Interviewer: The target is a DUF6894 domain-containing protein from Microvirga: MPRFFFHIRDVRLGLSRDELGLDCPDVEAAYLEACRAGLDLRHEFVARGQSPQDFSIVIANAAHEFVSELPFTVVFGHRMAKNNAHP

The starting nanobody, numbered sequentially along its chain, is: QVQLQESGGGLVQPGGSLRLSCAASGYTSSSYTDNWVRQAPGEGREWVSGIRLSDGRTYYADSVKGRFTIARDNVKNTLYLLMDSLKSDDTAVYYCARYFLYGRDSDDLAYWGQGTQVTVSS

Co-folded model of the target and the binder:
Amino acid sequence: MPRFFFHIRDVRLGLSRDELGLDCPDVEAAYLEACRAGLDLRHEFVARGQSPQDFSIVIANAAHEFVSELPFTVVFGHRMAKNNAHP
Amino acid sequence: QVQLQESGGGLVQPGGSLRLSCAASGYTSSSYTDNWVRQAPGEGREWVSGIRLSDGRTYYADSVKGRFTIARDNVKNTLYLLMDSLKSDDTAVYYCARYFLYGRDSDDLAYWGQGTQVTVSS
Repeated sequence: MPRFFFHIRDVRLGLSRDELGLDCPDVEAAYLEACRAGLDLRHEFVARGQSPQDFSIVIANAAHEFVSELPFTVVFGHRMAKNNAHP
Repeated sequence: QVQLQESGGGLVQPGGSLRLSCAASGYTSSSYTDNWVRQAPGEGREWVSGIRLSDGRTYYADSVKGRFTIARDNVKNTLYLLMDSLKSDDTAVYYCARYFLYGRDSDDLAYWGQGTQVTVSS
């Protein structure tokens, strides 16, 4: 199973490296994991007085190549969508 | 807010064993990584071991592989470091650190304990 790394980019402080990685079956699974982790940590950004707009998750593969980047604003945008798809 | 408190340090003879504990309180998330980091007198901090809370995957520095074991009790929210075959080079203050998301050694993105002294002396 491929391993992916989930770094945090802060526009002020640079890249916080994931040294452990997580095994995911593919890039889509890695992207979904980044979404889950971002939503999970939203509370920490508020508690620390940090704006989510300044952060993103950078996904890299085991060869240390860039795969994708997920801004936290996109993660939180899912909750702010105006779509009336719910009951 | 996360608070971390280490215990279990002490004086031990070479070849001896110790078990360190780090009690965590406050918010807990599977997106954290818990770590042990040590600092010998006059030296910089050295990462020792880590455990990812989401899947329990463990990692060790080469200097401690086969001698140290990291473990976590999810019910007690407590991190452990089981240290066997201790050497004088292991003398240091040991800190537990909970990294934001998937790990970093920056104070701005981590929670740190106050440390516990381990002294290995004949």

All structures and binding outcomes here are computed predictions, not measurements.

Is F100R/L101V/Y102M/G103Y, in the binder's CDR3 loop, worth pursuing for binding?

Designer: The starting design has no reliable pose to show what those residues touch, but no, predicted binding is worse. The variant can't be placed either, so the cause is unclear.

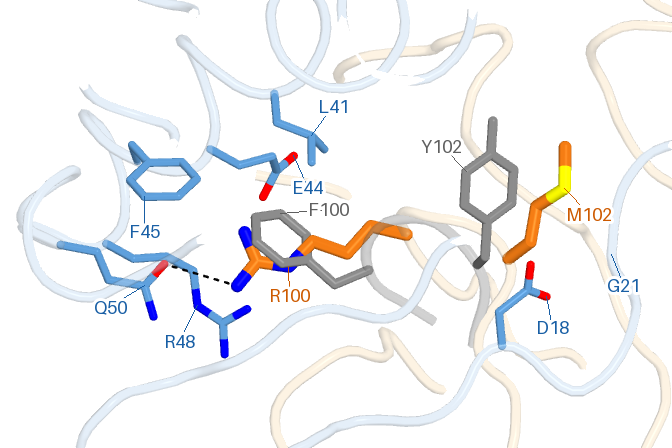
Binder changes Y102M and F100R are shown with target D18, L41, E44, F45 and R48, with old side chains gray, new ones orange and target residues blue. Throughout, dashed lines are the polar contacts of just the one model drawn; only those that persist from model to model count as bonds in the text.

Interviewer: If G103A/D108G were made in the starting CDR3, where contacts are unknown, would binding suffer?

Designer: No, it is expected to hold about steady. The pose remains uncertain, and the starting sequence stays as the working design.

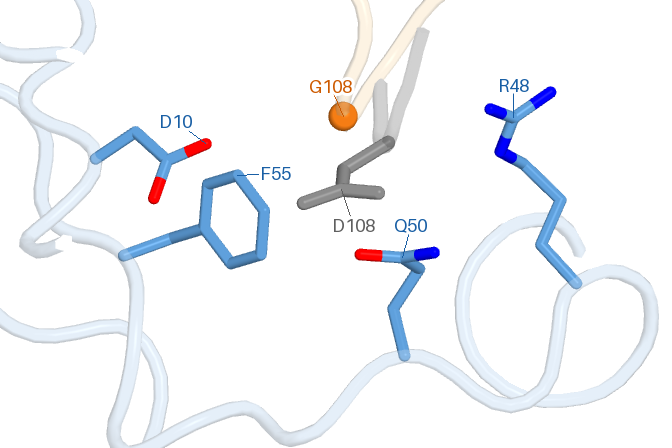
D108G is shown with target D10, R48, Q50 and F55, the old binder laid onto the new pose.

Interviewer: Can you tell me whether S54R/Y59F/D105E/D108H, spanning CDR2 and CDR3, damages the interface?

Designer: No, predicted binding improves, and this becomes the working design, now with a credible pose. Binder R54 forms a salt bridge with target E33, and F59 rests on target L20. H108 lies against target D10 and L13, hydrogen-bonds to D10 and makes a backbone hydrogen bond with target R48. These gains may outweigh the like charges that R54 meets at target R36 and E105 at target E19, though no single change can take the credit.

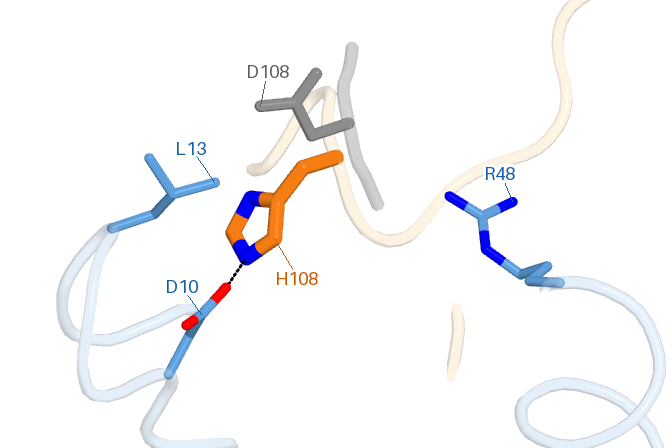
D108H is shown with target D10, L13 and R48.

Interviewer: R54S/Y102F/G103A/H108G replaces two of those residues. It also alters Y102, which touches target F6, D18 and L22 and hydrogen-bonds to E33, and G103, which grazes target R17 and D18. Is it worth synthesizing for tighter binding?

Designer: No, it is predicted to bind far worse, with no dependable pose. Removing the side chains that bond to target E33 and D10 is a plausible cause.

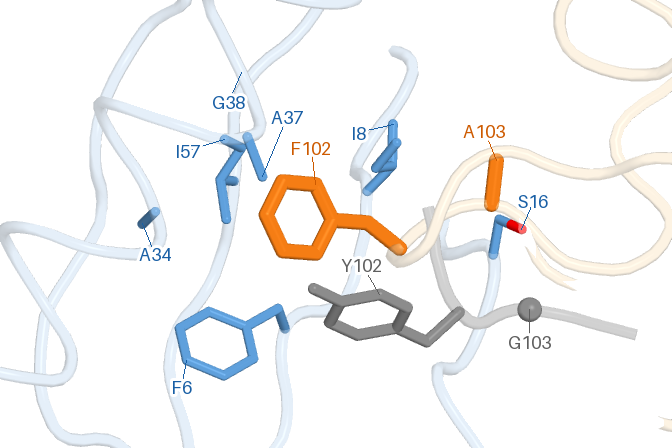
Y102F and G103A are shown with target F6, I8, S16, A37 and I57.

Interviewer: S30 in CDR1 hydrogen-bonds to target R36, while Y111 in CDR3 leans on target E44 and hydrogen-bonds to it. Is S30R/Y111F worth pursuing?

Designer: No, modelled binding is worse, and the pose becomes uncertain. Phenylalanine lacks the hydroxyl for bonding to target E44, and arginine may repel target R36. Either could be responsible.

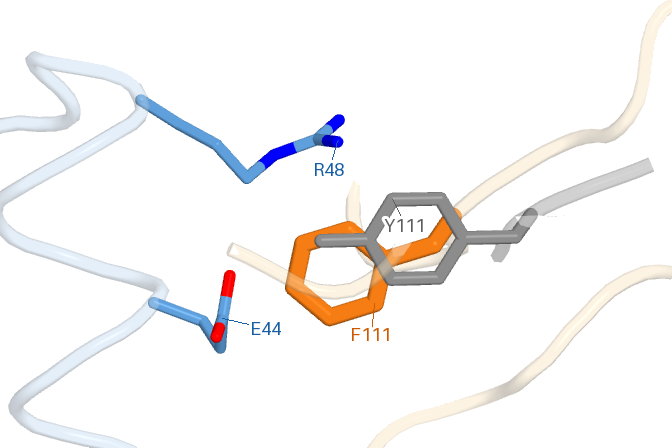
Y111F is shown with target E44 and R48.

Interviewer: Binder S31 touches target A37 and hydrogen-bonds to D40, and L101 nestles against target F6, I8 and I57. Binder S106 has no lasting contact, and A110 skims target R48. Would binding suffer with S31N/L101Y/S106M/A110S?

Designer: Yes, it is predicted to suffer. There is no trustworthy pose to inspect, but tyrosine may be too large and polar for leucine's hydrophobic site, and asparagine may disturb the bond to target D40.

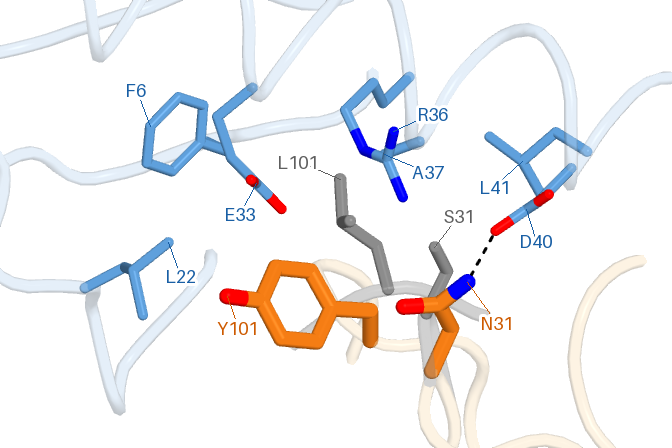
L101Y and S31N are shown with target F6, R36, A37, D40 and L41.

Interviewer: R104 in CDR3 lies against target E19. Does R104K damage the interface?

Designer: Yes, computed binding weakens. Lysine keeps that contact and adds a hydrogen bond between its backbone and that of target R17. Elsewhere, binder H108 reaches target F55, while R54 loses its packing against target E33. These mixed shifts don't clearly explain the decline.

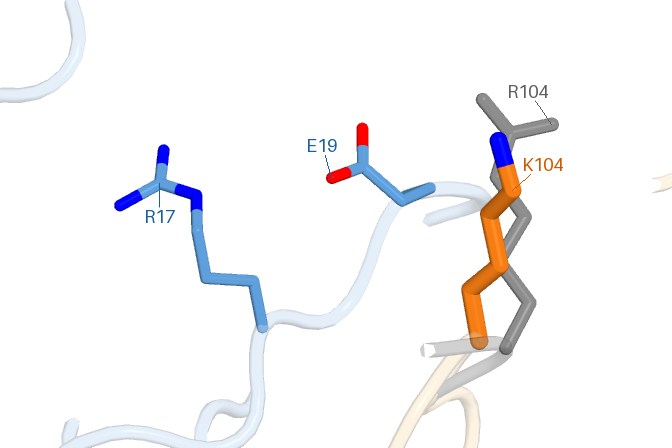
R104K is shown with target R17 and E19.

Interviewer: Binder G103 only brushes target R17 and D18. Is G103D worth making if I want tighter binding?

Designer: No, predicted binding is far worse, and the binder no longer has a clear placement. A negative charge is probably unwelcome so near target D18 and E19.

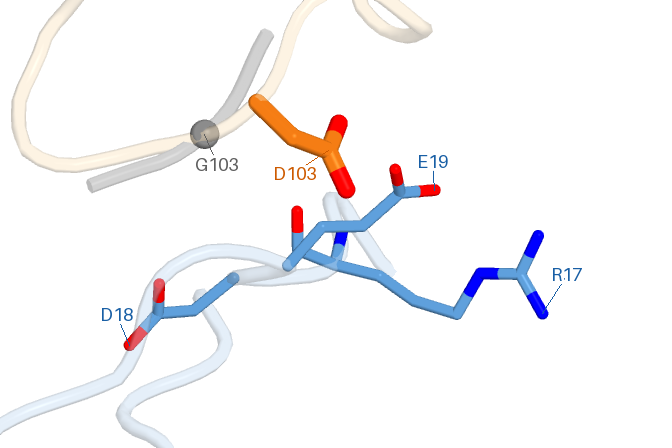
G103D is shown with target R17, D18 and E19.

Interviewer: At that same lightly engaged glycine, is G103T worth pursuing?

Designer: Yes, it is predicted to bind better and joins the working design. Threonine fits against target I8, S16 and R17, suggesting that a small, uncharged, branched side chain fills spare room without aspartate's repulsion. Binder Y27 shifts from target H43 to E44, R52 reaches target L22, and L109 meets target F45. In exchange, binder Y32 loses its hydrogen bond to target E44, and R57 its salt bridge to target D23.

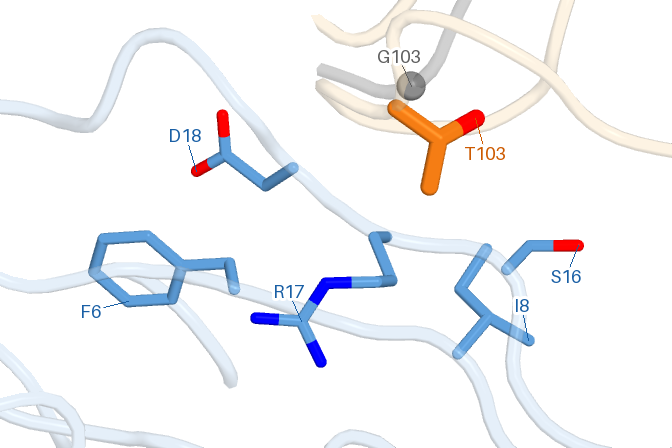
G103T is shown with target F6, I8, S16, R17 and D18.

Interviewer: Binder R54 now touches target L22 and pairs with E33, close to the positive R36. Binder R104 touches target E19 and bonds backbone to backbone with R17. If R54L/R104K were made, would binding suffer?

Designer: No, modelled binding improves, and both changes are carried forward. L54 keeps the contact with target L22, although binder R52 loses it. K104 retains arginine's contacts and adds a salt bridge to target E19. Leucine gives up a salt bridge but may relieve repulsion from target R36. Since R104K alone is unfavorable in the earlier design, either leucine drives the gain or lysine's value depends on its surroundings.

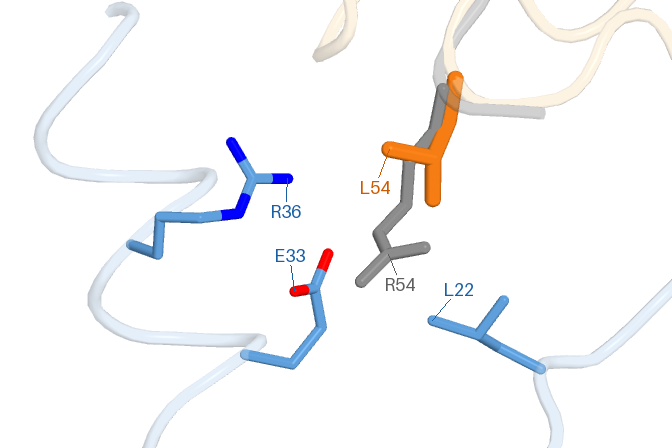
R54L is shown with target L22, E33 and R36.

Interviewer: In CDR1, Y27 hydrogen-bonds to the side chain and backbone of target D40 and rests on E44, while Y32 covers target L41. Does Y27N/Y32M harm the interface?

Designer: Yes, predicted binding falls sharply. N27 holds no stable contact, and M32 only grazes target L41 and E44. Binder L101 also trades target A37 for F6, and L109 loses target F72. The tyrosines probably provide reach and broad surfaces against this helix that their replacements lack.

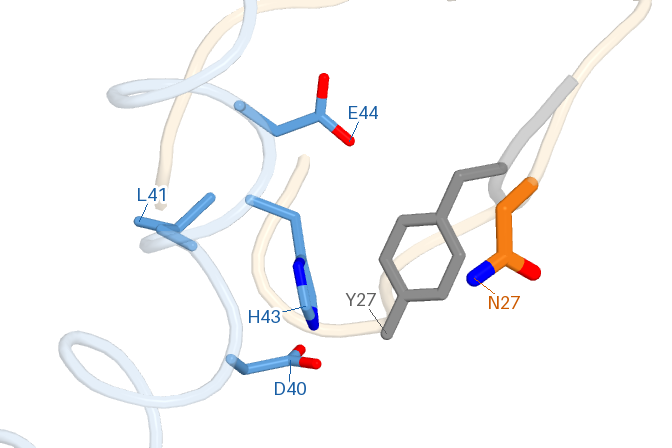
Y27N is shown with target D40, L41, H43 and E44.

Interviewer: Y27H/R57W/F59L/L101F also replaces Y27. Binder R57 sits near the like-charged target R3, F59 touches target L20, and L101 contacts target I8, A37, L41, I57 and F72. Is this variant worth synthesizing?

Designer: No, it is expected to bind far worse. W57 lies against target R3 and L20, and L59 keeps target L20, but H27 touches target H43 without the bonds to D40. F101 reaches only target F6 and A37, and binder F100 loses target F45. Poorer hydrophobic fit and lost hydrogen bonds may both contribute.

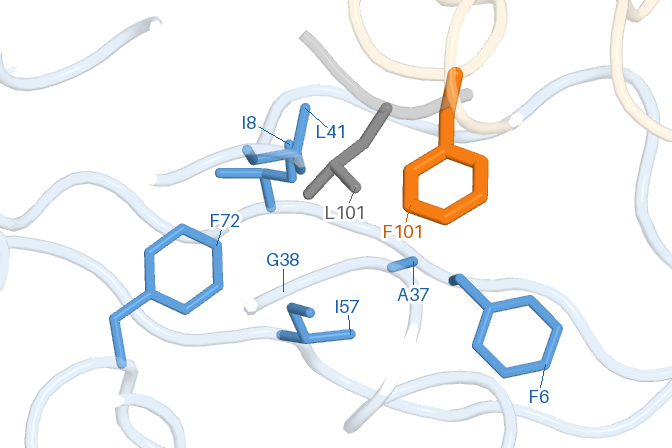
L101F is shown with target F6, I8, A37, L41, I57 and F72.

Interviewer: Binder R52 touches target L20 and bonds to the G21 backbone. Y102 meets target F6 and hydrogen-bonds to E33 and R36. S106 skims target I8 and S16, and Y111 bonds to target E44 while leaning on R48. Is R52E/Y102D/S106L/Y111F worth pursuing?

Designer: No, computed binding is far worse, with no reliable pose. Several hydrogen-bonding groups disappear together, and the new aspartate may repel target E33.

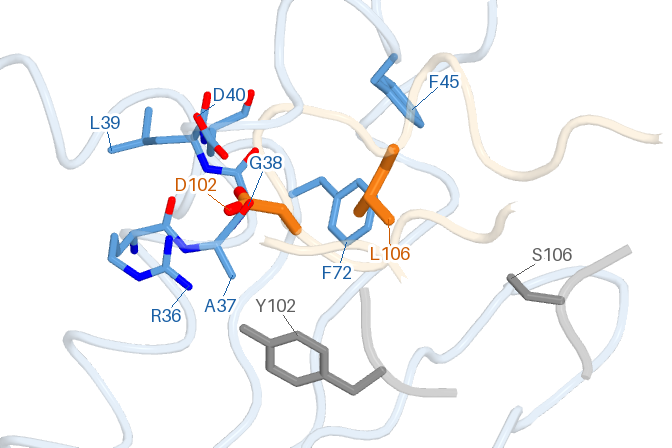
Y102D and S106L are shown with target R36, A37, D40, F45 and F72, the variant laid onto the earlier design's pose.

Interviewer: Would binding suffer with Y111H alone, at that contact with target E44 and R48?

Designer: Yes, the predicted loss is large. Histidine still hydrogen-bonds to target E44 but packs against it instead of R48. Despite some new contacts elsewhere, binder S31 and Y32 lose target L41, and Y27 loses its bond to the target D40 backbone. The shorter ring may shift how the binder sits along the helix.

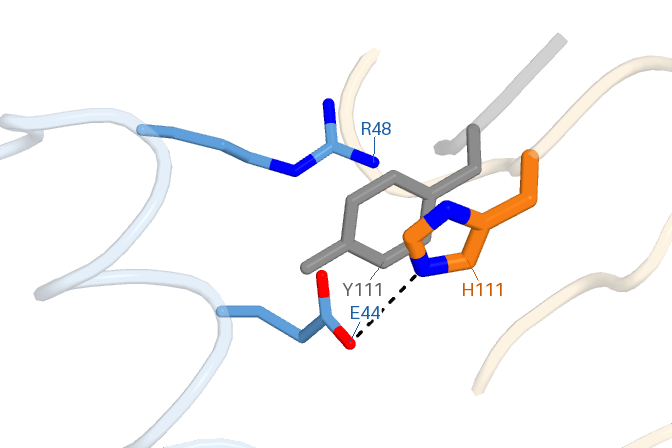
Y111H is shown with target E44 and R48.

Interviewer: D55 in CDR2 hardly reaches target L22, while L101 occupies the hydrophobic patch around target I8, L41 and I57. Can you tell me whether D55S/L101Y damages the interface?

Designer: Yes, modelled binding suffers greatly, and the pose is unresolved. Every variant with an aromatic residue at binder position 101 fares poorly, which suggests that leucine's shape fits better, although none isolates that change.

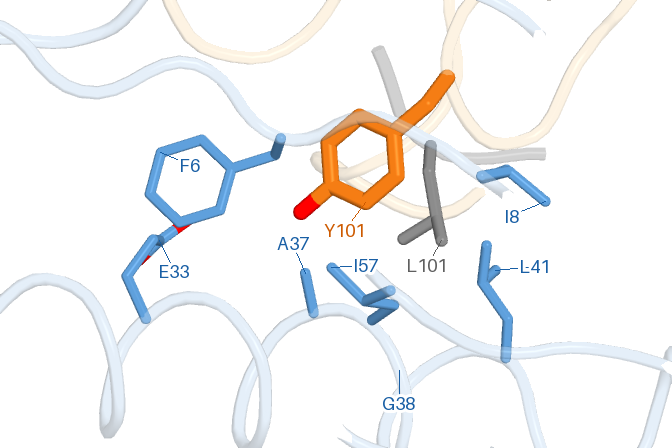
L101Y is shown with target F6, I8, A37, L41 and I57, the variant laid onto the earlier design's pose.

Interviewer: Binder K104 has a salt bridge to target E19 and a backbone bond to R17. Is K104D worth synthesizing for tighter binding?

Designer: No, it is predicted to bind far worse and can't be placed with confidence. Reversing the charge probably turns attraction to target E19 into repulsion.

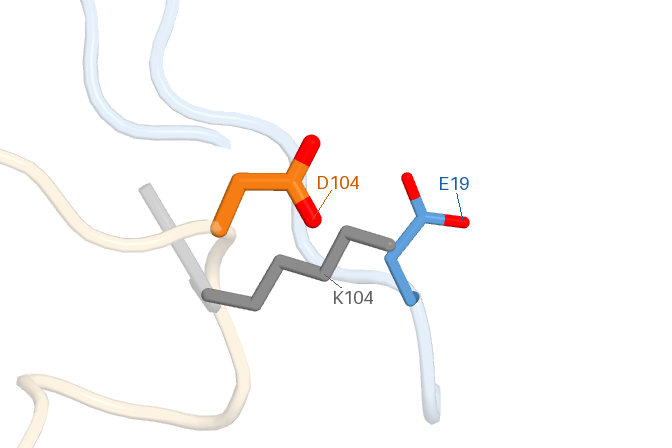
K104D is shown with target E19.

Interviewer: S29 in CDR1 hydrogen-bonds to target D40, and S106 in CDR3 brushes target I8 and S16. Is S29R/S106R worth pursuing?

Designer: No, predicted binding is far worse. R106 lies against target L13 and hydrogen-bonds to S16 and the backbones of L13 and L15, and CDR1 gains bonds to target R36 and E44. However, R29 merely touches target D40, binder Y27 loses its bonds there, and F100 loses target F45. The new contacts apparently fail to replace those anchors.

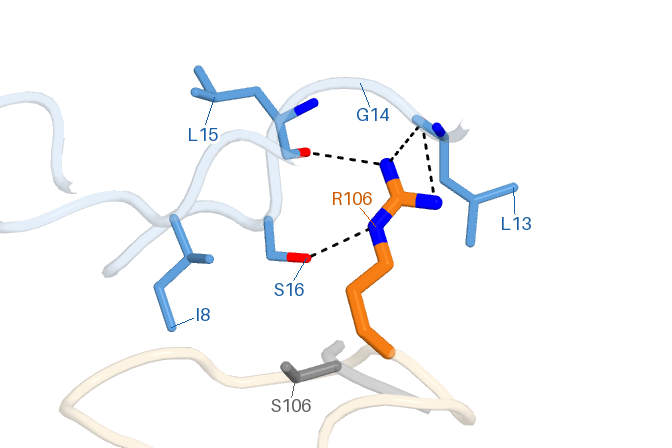
S106R is shown with target I8, L13, G14, L15 and S16.

Interviewer: Which design comes out best overall?

Designer: The working design with S54L/Y59F/G103T/R104K/D105E/D108H, predicted to bind far better than the start and with a confidently modelled interface: QVQLQESGGGLVQPGGSLRLSCAASGYTSSSYTDNWVRQAPGEGREWVSGIRLLDGRTFYADSVKGRFTIARDNVKNTLYLLMDSLKSDDTAVYYCARYFLYTKESDHLAYWGQGTQVTVSS

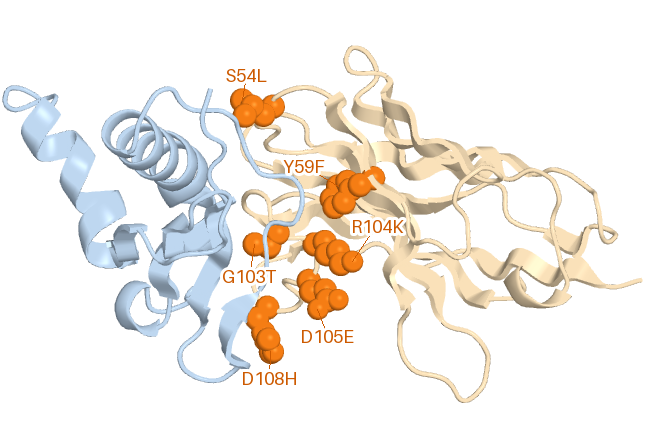
The whole final complex is shown with the target pale blue, the binder pale orange and side chains that differ from the start as orange spheres.

Interviewer: What does this target want from a binder?

Designer: The predictions favor a hydrophobic center supplied by CDR3. Binder F100 covers target L41 and F45, L101 fits among target I8, A37, L41, I57 and F72, and L109 meets target I8, F45, F55 and F72. Beside them, threonine at 103 reaches target I8 and S16, and is the only gain traced to a single change.

Around that center, they favor well-placed polar groups. Binder Y27, S29 and S31 hydrogen-bond to target D40, Y102 to target E33 and R36, and Y111 to target E44. H108 lies against target L13, and a positive side chain at 104 faces target E19. In CDR2, nonpolar L54 and F59 cover target L22 and L20.

They disfavor aspartate at binder positions 103 and 104, and histidine at 111. Less certainly, because the changes come in combinations, they argue against aromatic rings at 101 and against giving up the CDR1 bonds to target D40 for new contacts elsewhere.